# Side-chain changes in an antibody Fv against an archaeal ester cyclase

The starting design was an antibody Fv modelled across the helices and strands of an archaeal ester cyclase.

Target: MAHTPSESERLARDYLESVWNQRGYAEIPSLVSASFVMYDPTAPAGDVSGPRGEVHGPDGLETFVRGVVAGFPDFHVTVRRMLSDGDVVMYDGRLRLTHEGTFFGIPPTGRRVEVRYMGQIEVADGAIEEHRVYPPVLEIAEQLGLTSLAVVPYLPRLTWGLLTRRR

Starting design: VH: QVQLQQSGPGLVKPSGTLSLTCAVSGASISDEYYWSWVRQSPGRGLEWIGGILDDGIAKYSPSLKSRVTMSVDQPKNQFSLHLTSVTAADTAVYYCARFDFKSGYWGQGTLVTVSS VL: DIQLTQSPSSLSVSVGDRVTITCRASQAIRKFLAWYQQKPGKAPKLLLYAADTLQSGVPSRFSGSGSGTDFTLTISSLQPEDFATYYCQHNSYEVFFGGGTKVEIK

Co-folded model of the target and the binder:
């Protein structure tokens, strides 16, 4: 049976491309709802974005995407597969990134990250209401060298960054 | 500059297999884009056939899915189209292409005629 | 599935005329529509993307408008090199093309 993309799948693809791949911050209010929430374990707490692990509203999303791109200027998500059931979209994403900038307090390692991750997007009234990501955090940390003895010189800065992200 | 150069036979017998190859220069096949094939038959418009990522994940037009496969040759920086069980209705100009948000790169086109 | 319907299918026009071509999507596609120009024996060439944004090197006499389902390509003053076939395109999971509009000399 051939897969025919739903309206929700098309909106999810447009959101990932326009906001994340094209840095289309001006498009955010037309793509996501005012009550938008993204769940990402790497998201720091912030006055604009919200509590740790959460990104609230169009302004929080812009702030978060800018922070990710600052750490990984070559950020690009490739959707490998996408399926939906009604307003819920699930996708298989691929990232091939280089840690060339400061990523939420973590100084650049110069290392590449190549991982796949799962994402979920929920649509309501023609806008993205929720975006949840399930990244392989341990695999990413290993590729960045953050789980080996090589991190010892950075431990004070890493510890401070983690403590300052607590609520 | 991204350039797409097509090769492959322009004549295929009915019930045979149409096979075309597209060589990519000015970019890597491993860049984060789907590499596509499009055809244009006489008197008809443009018809997307499918697209493939460098790791082999492919998406195909539902109308052609049962007869089409695509492949990537990363060492040669190339991707290929195979369309099986061809008939006269498959006679068309075939293009390889890369579509992204801000651009569309096309090969030069190959007229493939299905004839005895 | 999305269908893109172009109209008219052909035009007979003179140099200097204002040309308007429409593309209607069967479902809302926001501004994710591109316009291509194709001359005989050549591959299509991108003119506009995101409904209204000119590609680099495309003359300013070309303009686009629309959002949602109804889109327009306008050539403000047709030049001899503008006699061609024009296609609209929407790129998502699948890629969709309009049926084309042939602009030919009167």

Numbering is sequential along each chain. On the strands, heavy-chain E32, D54 and D55 formed salt bridges with an arginine cluster, target R80, R94 and R96, while heavy-chain Y34, L53 and I57 lay alongside. Heavy-chain F101 and the light-chain loops met the helices, including target R10, R13, D14 and E17. All structures and binding effects here are computed estimates that experiments would have to confirm.

## 1. Light-chain S92N

Light-chain S92N, in CDR-L3, ranked far higher than the start and became the running best. Serine had only grazed target R10 and R13. Asparagine packed against both and hydrogen-bonded to target R10 and D14, while light-chain E94 gained a salt bridge to R10. The longer amide apparently reached partners that the hydroxyl could not.

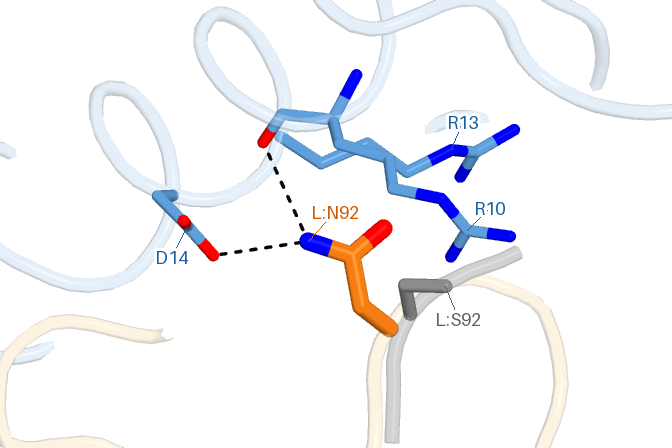
Light-chain S92N is shown with target R10, R13 and D14, the old side chain in gray, the new in orange and the target in blue. The close-ups each come from a single predicted structure, whose polar contacts are dashed; the description keeps to bonds found in a majority of the models.

## 2. Heavy-chain S30Y and light-chain Y93Q

Heavy-chain S30Y with light-chain Y93Q was strongly disfavored by the calculation. The CDR-H1 serine had bonded to target R96 through its backbone, and the CDR-L3 tyrosine had rested against target P5 and R13. No reliable pose emerged, so added bulk and lost ring packing both remained possible causes.

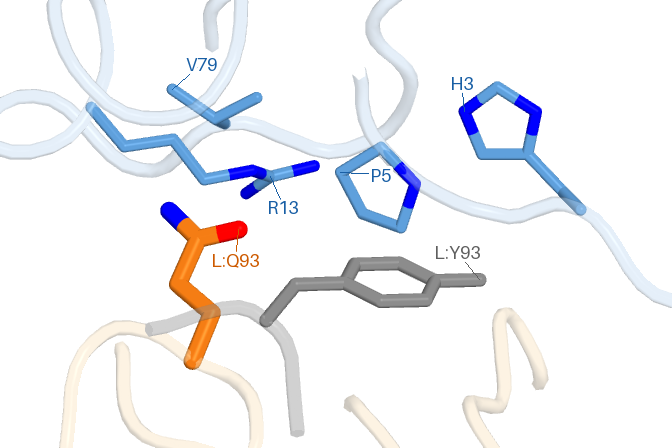
Light-chain Y93Q is overlaid on the earlier pose near target P5 and R13.

## 3. Heavy-chain S30Q and Y33E

The predicted effect of heavy-chain S30Q and Y33E, both in CDR-H1, was neutral, and the pair was not kept. Glutamine preserved the backbone bond to target R96, and glutamate merely brushed target H76, where tyrosine had made no lasting contact.

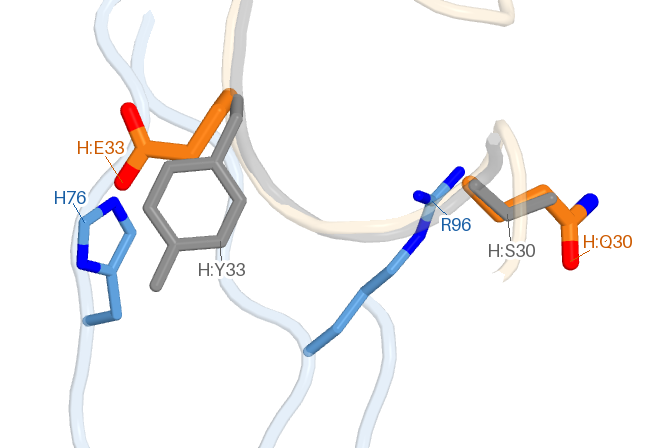
Heavy-chain S30Q and Y33E appear with target H76 and R96.

## 4. Heavy-chain L53F and light-chain Y93F

Combining heavy-chain L53F with light-chain Y93F gave a design far inferior by the score. The CDR-H2 leucine had packed against target T78 and R80, where a ring may fit poorly. The other change removed a hydroxyl near target P5 and R13. Without a dependable pose, neither could be assessed structurally.

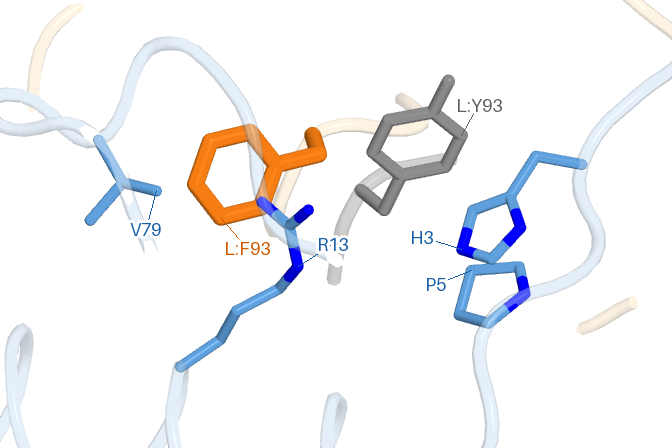
Light-chain Y93F is shown near target P5 and R13.

## 5. Light-chain F32P and N92S

Light-chain F32P and N92S together ranked far lower. The reversion removed the amide bonded to target R10 and D14, while proline replaced a CDR-L1 ring lying against target D14 and S18. Proline may also have distorted the loop, but the pose was uncertain.

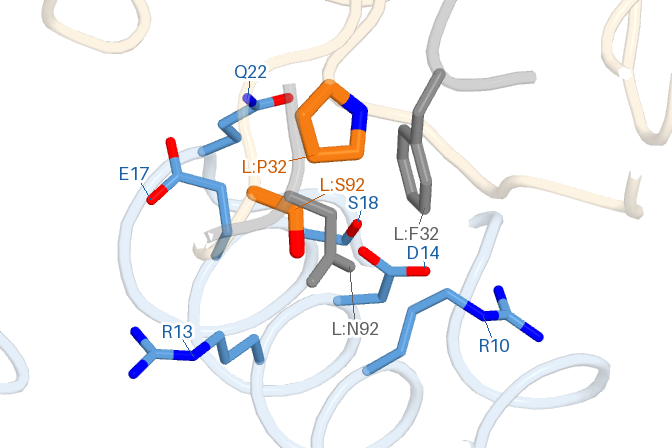
Light-chain F32P and N92S appear with target R10, R13, D14 and S18.

## 6. Heavy-chain I57D

Heavy-chain I57D had a large negative predicted effect. This CDR-H2 isoleucine had leaned on target R80, and the aspartate design could not be placed reliably. Nonpolar contact with the arginine may have mattered more than another acid in an already acidic loop.

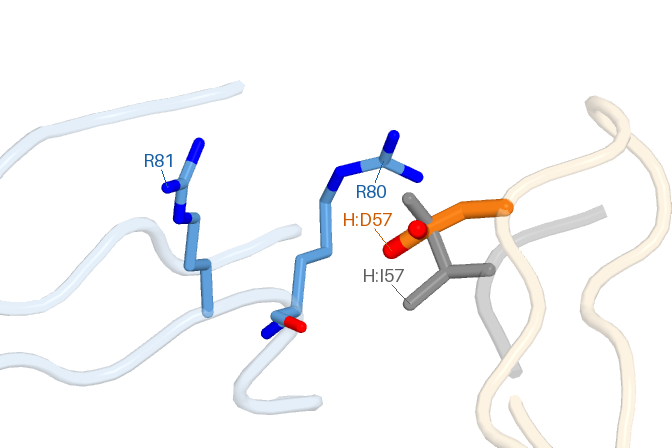
Heavy-chain I57D is shown with target R80 and R81.

## 7. Heavy-chain E32F and light-chain E94P

The calculation disfavored heavy-chain E32F with light-chain E94P. In CDR-H1, phenylalanine traded salt bridges to target R94 and R96 for packing against R94, L95, E114 and V115. In CDR-L3, proline gave up the bridge to target R10. The pose shifted and other bonds to target R96 disappeared, suggesting that the new packing did not repay the polar losses.

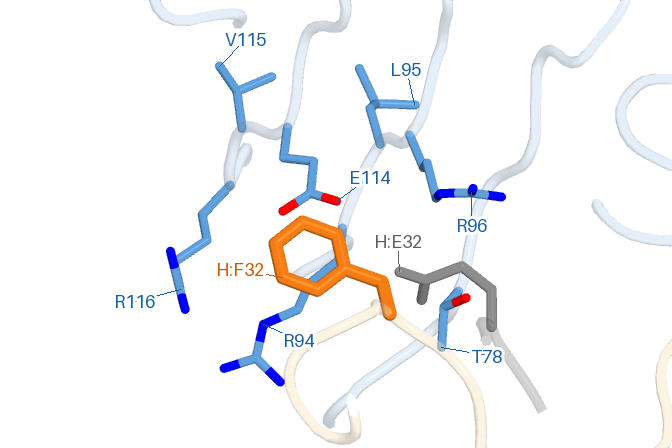
Heavy-chain E32F appears with target R94, L95, R96, E114 and V115.

## 8. Light-chain Y93E

Light-chain Y93E was far inferior by the score. It replaced the ring against target P5 and R13 with a carboxylate, and no trustworthy pose resulted. This site probably needed a broad packing surface more than a charge opposite to the arginine's.

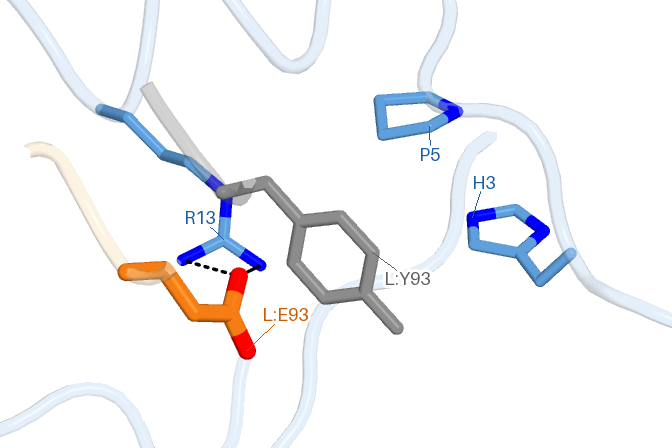
Light-chain Y93E is shown with target H3, P5 and R13.

## 9. Heavy-chain S30Q and E32N

Heavy-chain S30Q with E32N was favored by the calculation, and both entered the running best. Glutamine kept the backbone bond to target R96. Asparagine surrendered glutamate's salt bridges but hydrogen-bonded to target T78 and R94 and to the backbone of H76 and R94. Light-chain N92 and E94 meanwhile lost contacts with target R10.

An amide both donates and accepts hydrogen bonds, which plausibly suited the exposed backbone. The neutral result of design 3, which shared S30Q, pointed toward E32N, although that change was never isolated.

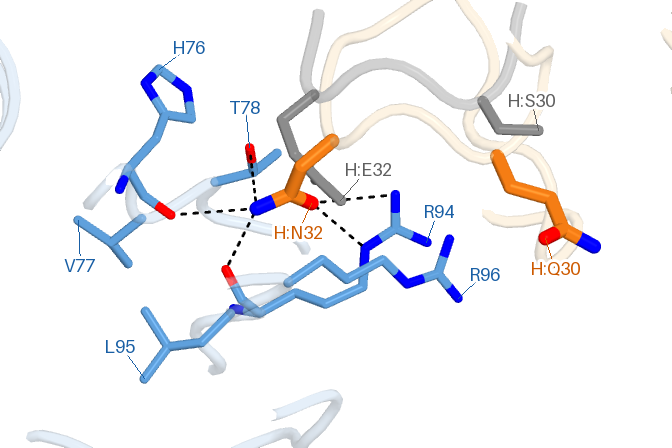
Heavy-chain E32N and S30Q appear with target H76, T78, R94 and R96.

## 10. Heavy-chain Y34N

With heavy-chain Y34N, the design ranked far lower. The CDR-H1 tyrosine had packed against target T78 and bonded to the backbone of V79 and R80. Asparagine, presumably too short, made no persistent contact. Heavy-chain N32 also lost hydrogen bonds, suggesting that the tyrosine helped position the loop.

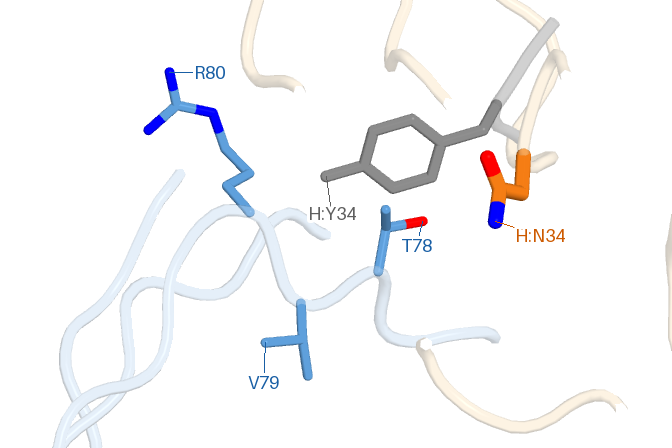
Heavy-chain Y34N is shown with target T78, V79 and R80.

## 11. Heavy-chain L53D

The predicted effect of heavy-chain L53D was strongly negative. Leucine had been lying against target T78 and R94, whereas the aspartate design had no well-defined pose. Lost nonpolar packing and repulsion from heavy-chain D54 and D55 were plausible causes.

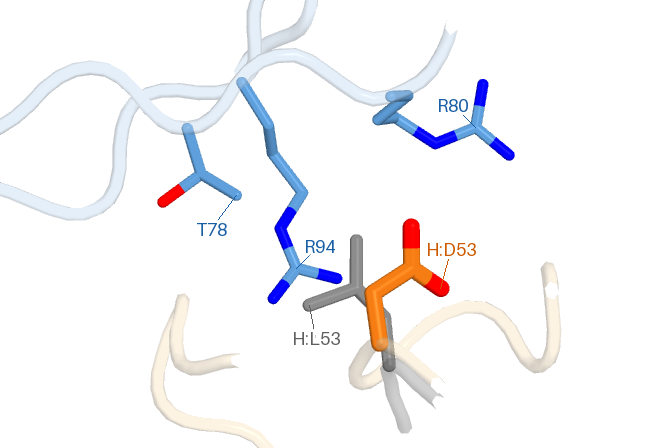
Heavy-chain L53D is overlaid on the earlier pose beside target T78, R80 and R94.

## 12. Heavy-chain Y34D and F101Y

Heavy-chain Y34D with F101Y was inferior by the score. Aspartate lost the contacts with target T78, V79 and R80, and heavy-chain N32 again shed hydrogen bonds. In CDR-H3, the new tyrosine kept phenylalanine's packing against target Q22 but not E17. The strand losses resembled design 10, though either change could have contributed.

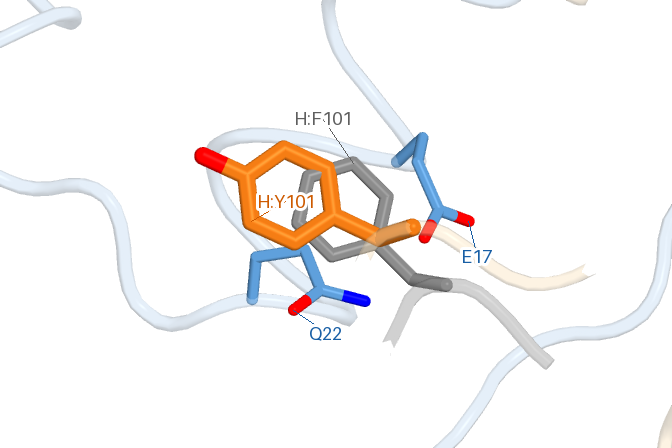
Heavy-chain F101Y appears with target E17 and Q22.

## 13. Light-chain R30V

Light-chain R30V, in CDR-L1, ranked lower. Valine still touched target D14 but lost arginine's packing against target L31 and its hydrogen bond to target S30. Spanning these helical residues seemed to require a long, polar side chain.

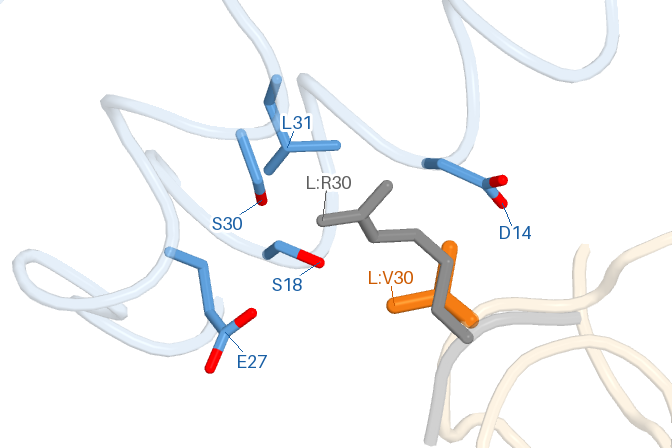
Light-chain R30V is shown with target D14, S30 and L31.

## 14. Light-chain A28L and N92S

Light-chain A28L and N92S had a negative predicted effect. The CDR-L1 leucine lost alanine's marginal contact with target R10, and serine, like asparagine by then, only skimmed target R10 and R13. Light-chain R30 lost its bond to target S30, but the contacts otherwise explained little.

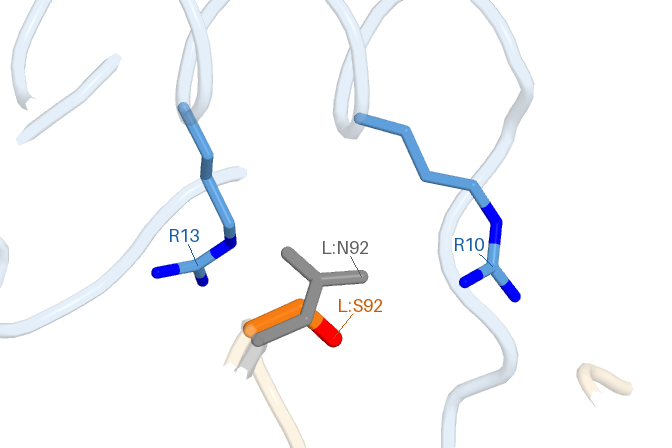
Light-chain N92S appears with target R10 and R13.

## 15. Heavy-chain L53F

Heavy-chain L53F alone was strongly disfavored by the calculation. As in design 4, no convincing pose was found. Leucine's place against target T78 and R94 had now accepted neither an acid nor a ring, suggesting that shape mattered along with hydrophobicity.

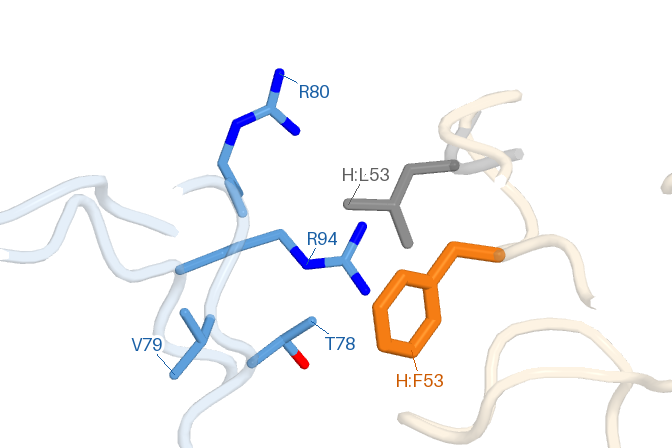
Heavy-chain L53F is shown with target T78, R80 and R94.

## 16. Heavy-chain N32F and K102D

The design carrying heavy-chain N32F and K102D ranked far lower. Phenylalanine packed against target R94, L95, R96, E114 and V115, but of asparagine's hydrogen bonds it kept only the backbone bond to target T78. In CDR-H3, aspartate lost lysine's faint contact with target Q22. Heavy-chain D54 also lost its bridge to target R96. Again, packing appeared a poor substitute for polar bonds, though the charge reversal may have contributed.

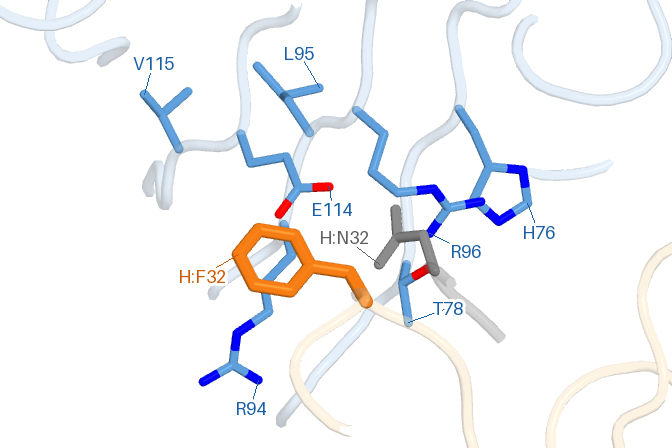
Heavy-chain N32F appears with target H76, T78, R94, R96 and E114.

## 17. Heavy-chain Q30R and light-chain Q27L

Heavy-chain Q30R with light-chain Q27L was superior by the score, and both were kept. Arginine retained the backbone bond to target R96 and added a salt bridge to target E114, despite approaching R96's positive charge. In CDR-L1, leucine replaced a hydrogen bond to target R10 with packing, while light-chain I2 lost contact with that residue. Either the bridge or the nonpolar contact could explain the gain.

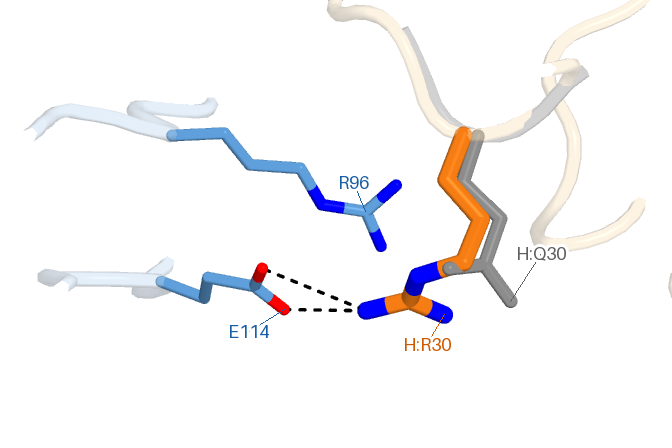
Heavy-chain Q30R is shown with target R96 and E114.

## The best design and what the predictions favored

Design 17 was the overall best, ranking far higher than the start with a confidently predicted interface. It carried heavy-chain S30R and E32N and light-chain Q27L and S92N.

Final design: VH: QVQLQQSGPGLVKPSGTLSLTCAVSGASIRDNYYWSWVRQSPGRGLEWIGGILDDGIAKYSPSLKSRVTMSVDQPKNQFSLHLTSVTAADTAVYYCARFDFKSGYWGQGTLVTVSS VL: DIQLTQSPSSLSVSVGDRVTITCRASLAIRKFLAWYQQKPGKAPKLLLYAADTLQSGVPSRFSGSGSGTDFTLTISSLQPEDFATYYCQHNNYEVFFGGGTKVEIK

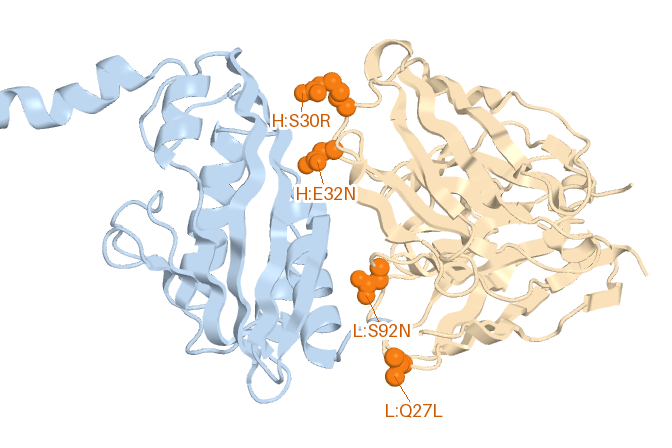
The final complex is shown with the target in pale blue, the binder in pale orange and side chains differing from the start as orange spheres.

On the target's strands, the predictions favored a small amide at heavy-chain 32 and tyrosine at heavy-chain 34 to bond with the backbone. Aliphatic heavy-chain L53 and I57 packed against the arginine cluster, while heavy-chain D54 and D55, never varied, supplied its salt bridges. On the helices, the predictions favored asparagine at light-chain 92, tyrosine at light-chain 93 and a long, polar arginine at light-chain 30. Heavy-chain R30 near target E114 and light-chain L27 against target R10 were favored as a pair.

The changes to avoid, by these predictions, were replacing packing residues with acids merely because a target arginine was near, shortening heavy-chain Y34, and placing phenylalanine at heavy-chain 53 or, on the evidence of paired changes, at heavy-chain 32.